# Side-chain changes in a nanobody designed against nitrogen regulatory protein P-II

The target is nitrogen regulatory protein P-II from Sphingomonadales.

Target sequence: MIETTPRERIEVLVDAPLAPRLADMAEAAGITGHTLIRTESGRGRHGDWSEDLISGATAKYIFLTIANPDRAETFLQMIAPLLDSHGLVVLRSTVDVIRPERF

Starting nanobody, numbered sequentially along the chain: QVQLQESGGGLVQAGGSLRLSCAKSGRTDDLIAMGWFRQAPGKEREFVAAILWKSGNANYADSVKGRFTILRDKGMNTAYLQMNSLEPEDTAVYYCAALDLDTETGDVPLFWGQGTQVTVSS

The predicted pose of the binder on its target:
């Protein structure tokens, strides 16, 4: 039987220049790991984006992390002032992780 | 320019207490959070505690829960780390960190203090 442990999965859709700062904020919240997932293109309330350096379109990333509930809540509170001003799209879900010592 | 002024470290016997302080100078009213990390010789820096500046909500590493308390004084722009029931394993350089929002540029800089030594003897 594989045992699992609940953790909080956080995904933030963010403009490329802000992505490193989310990593800094996660570190300050005590979160030790994250993944940046480059997006190819998409559409939001304020227009489209794509990863196209020739056209000058602004790239977006998904900042992905998995953390215990206390650290996840701390991180979410840290990014709250940026939600409207930086157009962040934030998803939070509870997931069961296998081998929780890796998160 | 933002600077972090740390104080309160030193040598203490196991079971004892110390209180660290970290005062932020420079731009006012845009602080998101303050906290401490620590690094023992030969080990990676690890999170200790953080406090959200507006709400006052605190978060702690499991290794210090129940023994350490982080507090803030918004009027003095100062965070405090009360460290009780100190153990030799708490020996480390403690670094204050401040997460700021620069509303003029949109930057979210992370500032670090110079570090203060805490030594717990048995």
């Amino acid at each position: 039987m594989i045992e699992t442990t609940p953790r909080e999965r956080i995904e933030v859709l963010v403009d490329a220049p802000l992505a490193p700062r989310l990593a800094d904020m996660a570190e300050a919240a005590g979160i030790t790991g994250h993944t940046l997932i480059r997006t190819e293109s998409g559409r939001g309330r304020h227009g489209d984006w794509s990863e196209d350096l020739i056209s000058g379109a602004t790239a977006k990333y998904i900042f992905l992390t998995i953390a215990n509930p206390d650290r996840a809540e701390t991180f979410l509170q840290m990014i709250a002032p940026l939600l409207d001003s930086h157009g962040l799209v934030v998803l939070r879900s509870t997931v069961d992780v296998i081998r929780p010592e890796r998160f | 320019q933002v600077q972090l002024q740390e104080s309160g470290g030193g040598l203490v016997q196991a079971g004892g207490s110390l209180r660290l302080s970290c005062a932020k100078s420079g731009r006012t009213d845009d602080l998101i959070a303050m906290g401490w990390f620590r690094q023992a010789p030969g080990k990676e820096r690890e999170f200790v505690a953080a406090i959200l500046w507006k709400s006052g909500n605190a978060n702690y590493a499991d290794s210090v829960k129940g023994r350490f308390t982080i507090l803030r004084d918004k009027g003095m722009n100062t965070a405090y780390l009360q460290m009780n029931s100190l153990e030799p394993e708490d020996t480390a350089v403690y670094y204050c960190a401040a997460l700021d929002l620069d509303t003029e540029t949109g930057d979210v800089p992370l500032f670090w203090g110079q570090g203060t030594q805490v030594t717990v003897s048995s």

Nothing here is measured in an assay: all structures and effects on binding are a model's predictions.

## V108Y

In the starting design, which is the initial reference, CDR3 residue V108 rests against the target's R21, M25 and L82. With tyrosine in its place, the candidate is less likely to bind, by the model. It has no dependable pose, but the ring may be too large for the space valine fills.

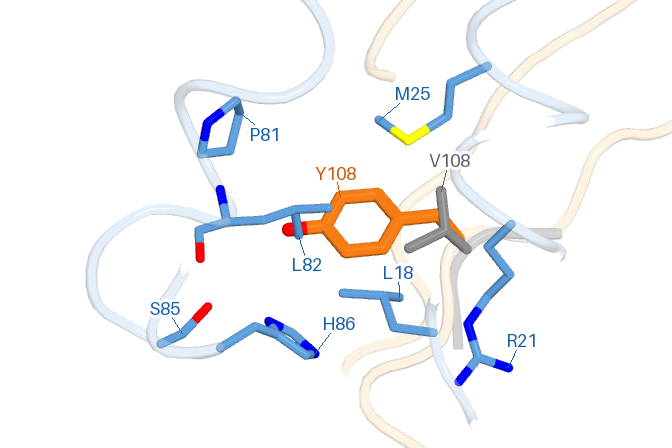
V108Y overlaid on the reference pose near target R21, M25 and L82, with the old side chain gray, the new one orange and target residues blue. Throughout, dashed lines are the polar contacts of just the one model drawn; the text counts only contacts that most of the models share.

## L99E

L99, also in the binder's CDR3, lies against target M25 and M78. Computed binding goes down with glutamate, and the model cannot place the nanobody reliably. Burying a charge between methionines is probably costly.

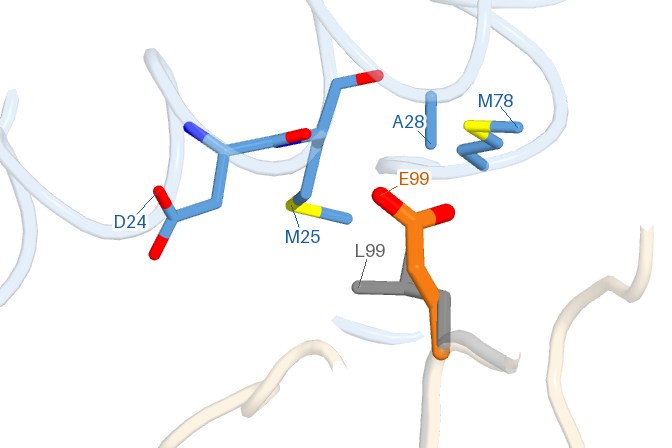
L99E overlaid on the reference pose, with target M25 and M78.

## V108P

Proline replaces the binder's valine beside target R21, M25 and L82. The candidate ranks about level with the reference, and the change is not kept. P108 touches L18, R21 and M25 and forms a backbone hydrogen bond to R21, perhaps offsetting the missing L82 contact.

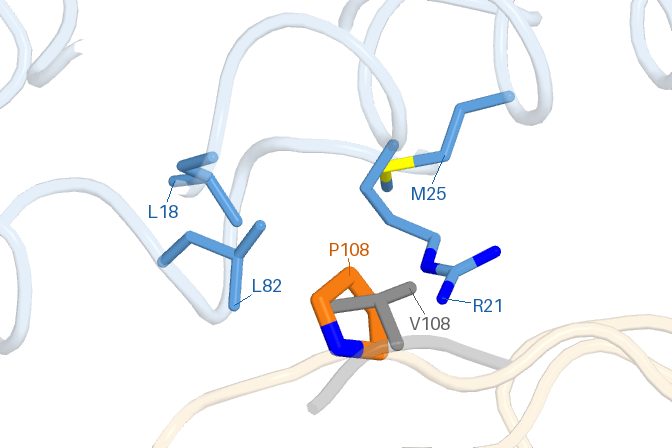
V108P with target L18, R21, M25 and L82.

## A50D

The binder's A50, in CDR2, only grazes target A28. Aspartate here underperforms in silico and leaves the binding geometry uncertain. A carboxylate would likely find little room and no charged partner in this largely nonpolar spot.

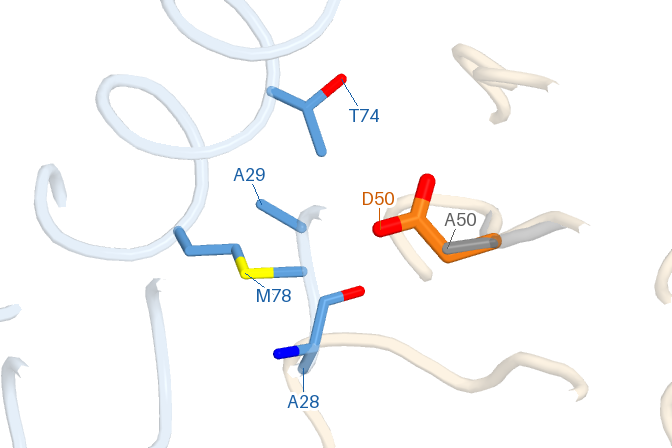
A50D overlaid on the reference pose, with target A28, A29, T74 and M78.

## S55H

CDR2 residue S55 makes marginal contact with target Q77. Changing it to histidine brings a predicted loss. No trustworthy pose emerges, and the serine's faint contact does not explain the result.

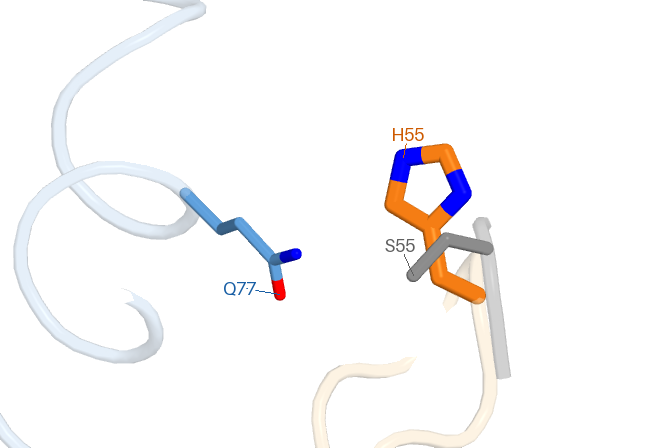
S55H with target Q77.

## L52K

L52, in the binder's CDR2, leans on target Q77 and M78. The lysine candidate ranks lower and lacks a well-defined pose. A charged tip plausibly suits the methionine surface less than leucine's hydrocarbon does.

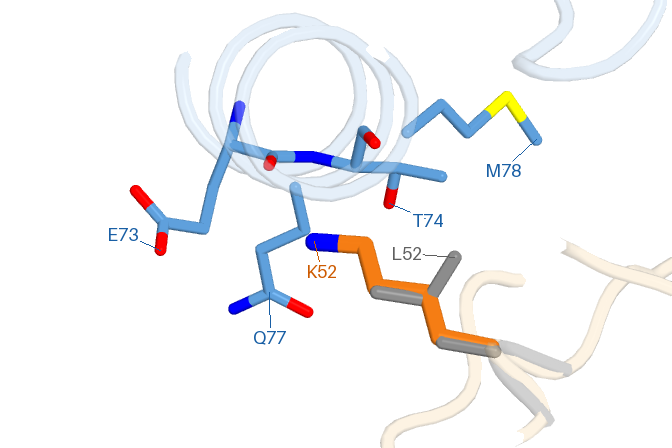
L52K overlaid on the reference pose, with target T74, Q77 and M78.

## N57F

CDR2 residue N57 hydrogen-bonds to target Q77. Phenylalanine in its place yields a large predicted gain, and this candidate becomes the reference. The ring lies against target D70 and E73, presumably covering the carbon portions of these helical residues. That appears to outweigh losing the asparagine's bond and, in CDR3, L101's contact with target L82 and G106's backbone bond to target H86.

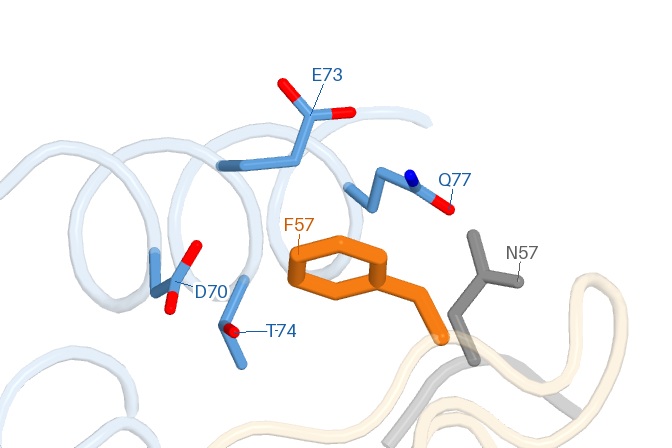
N57F with target D70, E73, T74 and Q77.

## L52Y

The binder's L52, now touching target T74 as well as Q77 and M78, is changed to tyrosine. Computed binding falls steeply, and the model settles on no reliable arrangement. The rigid ring may crowd the helix that leucine fits against.

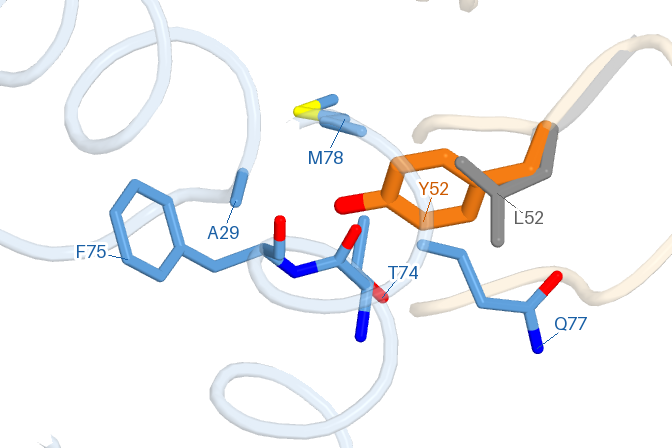
L52Y overlaid on the reference pose, with target T74, Q77 and M78.

## F57T

Threonine replaces the binder's ring at target D70 and E73. The candidate underperforms the reference in silico. T57 merely brushes Q77, probably being too short to cover the same surface. The binder also loses its contacts from L52 to T74, S55 to Q77 and D107 to R21. Gains from binder F47 to target A28, and backbone bonds from G106 to H86 and V108 to R21, apparently do not compensate.

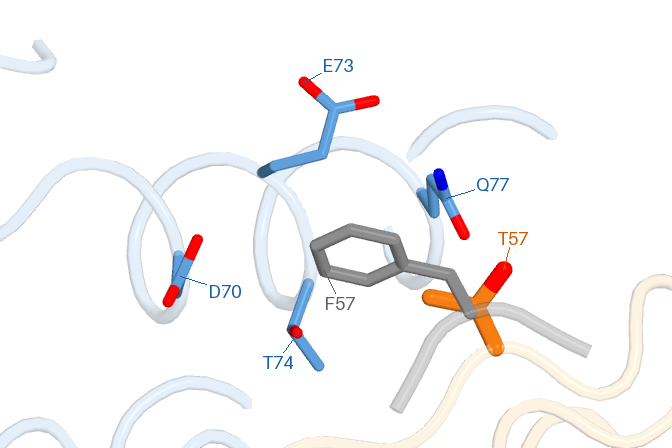
F57T with target D70, E73, T74 and Q77.

## L52H and L99W

Histidine replaces the binder's L52, which meets target T74, Q77 and M78, while tryptophan replaces L99, which meets M25 and M78. The pair is far less likely to bind, by the model, and its placement is unresolved. Both rings could crowd M78, but this candidate cannot separate their effects.

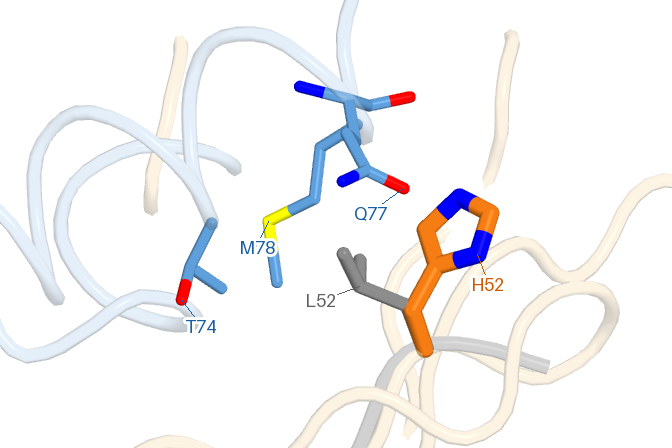
L52H overlaid on the reference pose, with target T74, Q77 and M78.

## F57I

The binder's F57, against target D70 and E73, becomes isoleucine. The predicted loss is large. I57 only skims T74 and Q77, and binder D107 loses its salt bridge to R21, although contacts appear from binder N59 to T74, L101 to L82 and G106 to H86. Hydrophobicity alone seems insufficient at 57; the ring's reach and flat face probably matter.

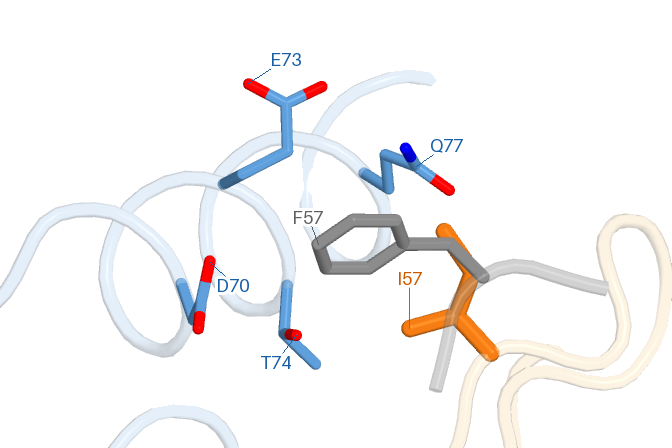
F57I with target D70, E73, T74 and Q77.

## L52N and D107E

Asparagine replaces the binder's L52 at target T74, Q77 and M78, and glutamate replaces CDR3 residue D107, which touches and salt-bridges target R21. The candidate ranks much lower, with no credible pose. Polarity beside M78, a longer acid that misaligns the bridge, or both could be responsible.

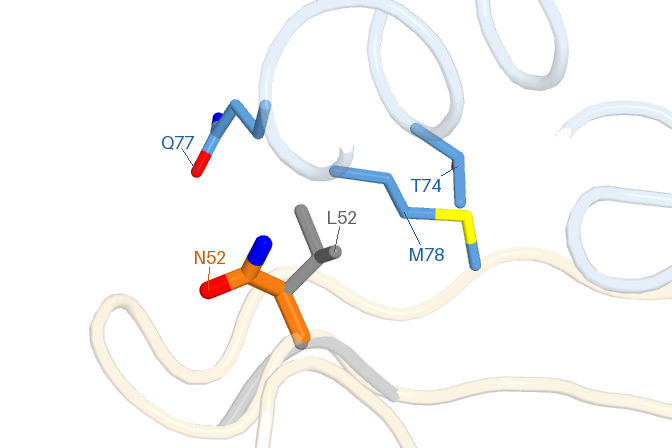
L52N overlaid on the reference pose, with target T74, Q77 and M78.

## L99W

Tryptophan alone now replaces the binder's leucine at target M25 and M78. Computed binding drops sharply, and the complex cannot be modelled with confidence. The indole probably overfills the site. This change suffices for a large predicted loss, so the earlier pairing reveals little about L52H.

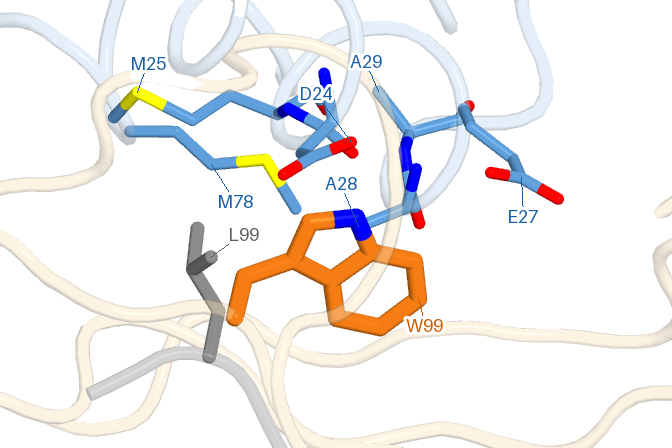
L99W overlaid on the reference pose, with target M25, A28 and M78.

## V108P with F57 present

In the current reference, the binder's V108 contacts target M25 and L82. Proline here outperforms valine in silico and is carried forward. P108 keeps those contacts and adds R21, and its ring may also stiffen CDR3. The same change was neutral in the starting design, so its value seems to depend on how the rest of the nanobody sits.

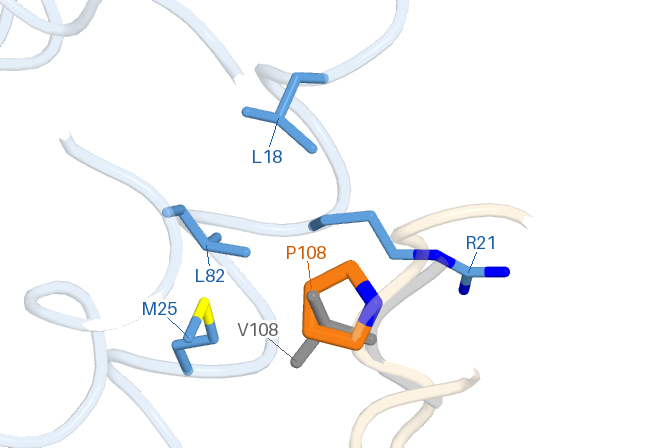
V108P with target L18, R21, M25 and L82.

## N59Y and P108Q

Tyrosine replaces CDR2 residue N59, which hydrogen-bonds to the backbone of target A29 and touches D70 and R71. Glutamine replaces the binder's P108 at R21, M25 and L82. Together they cause a large predicted loss and leave the pose in doubt. Removing the bond to A29 or putting a polar group on a nonpolar patch could each contribute, but neither change is tested alone.

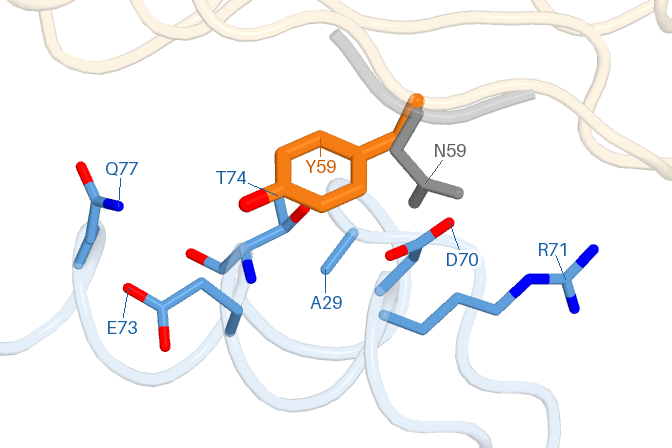
N59Y overlaid on the reference pose, with target A29, D70 and R71.

## L52I and G106Q

Isoleucine replaces the binder's L52, here in contact with target T74 and Q77, and glutamine replaces CDR3 residue G106, which scarcely reaches L82 and H86. The candidate is more likely to bind, by the model, and both changes are kept. I52 meets T74, Q77 and M78, and binder F57 extends its contact to T74. Q106 rests against and hydrogen-bonds to target S85, with a backbone bond to H86. Either a closer nonpolar fit or the added polar bonds could explain the gain, so neither change alone earns the credit.

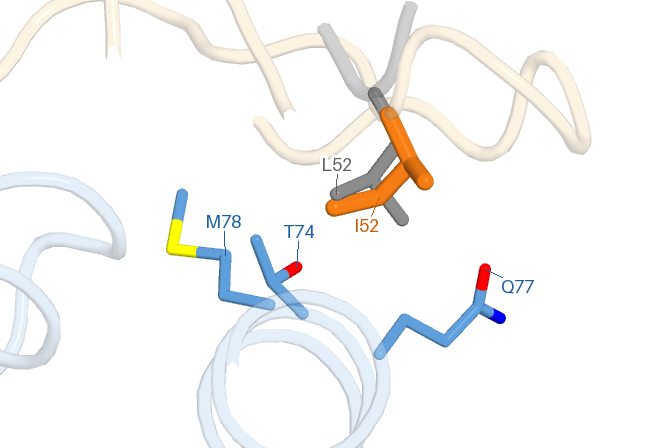
L52I with target T74, Q77 and M78.

## The resulting design

The best design overall carries L52I, N57F, G106Q and V108P. It ranks far higher than the start in silico, with a confidently predicted interface.

Final nanobody: QVQLQESGGGLVQAGGSLRLSCAKSGRTDDLIAMGWFRQAPGKEREFVAAIIWKSGFANYADSVKGRFTILRDKGMNTAYLQMNSLEPEDTAVYYCAALDLDTETQDPPLFWGQGTQVTVSS

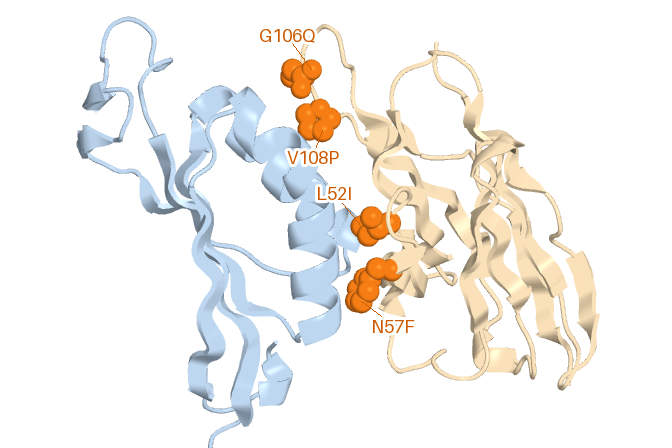
The whole final complex, with the target pale blue, the binder pale orange and side chains that differ from the start as orange spheres.

## What the target wants from a binder

The predictions favor compact nonpolar side chains over the target's M25, M78 and L82: leucine at binder position 99, isoleucine or leucine at 52, and proline at 108 once F57 is present. Position 57 differs, favoring phenylalanine along target D70, E73 and T74 over asparagine, threonine or isoleucine.

Polar contacts surround this center. The modelled interface links binder S55 to target Q77, N59 to the A29 backbone, D107 to R21, and Q106 to S85 and H86, though the changes at 59, 106 and 107 are tested only in pairs. Framework residues R45 and K65 form salt bridges with target E27 and D70, while binder F37 and F47 cover the stretch from E27 to G30. These framework positions remain untested.

The predictions disfavor large aromatic rings at binder positions 52, 99 and 108, histidine at 55, and the charges tried near the nonpolar center: aspartate at 50, lysine at 52 and glutamate at 99.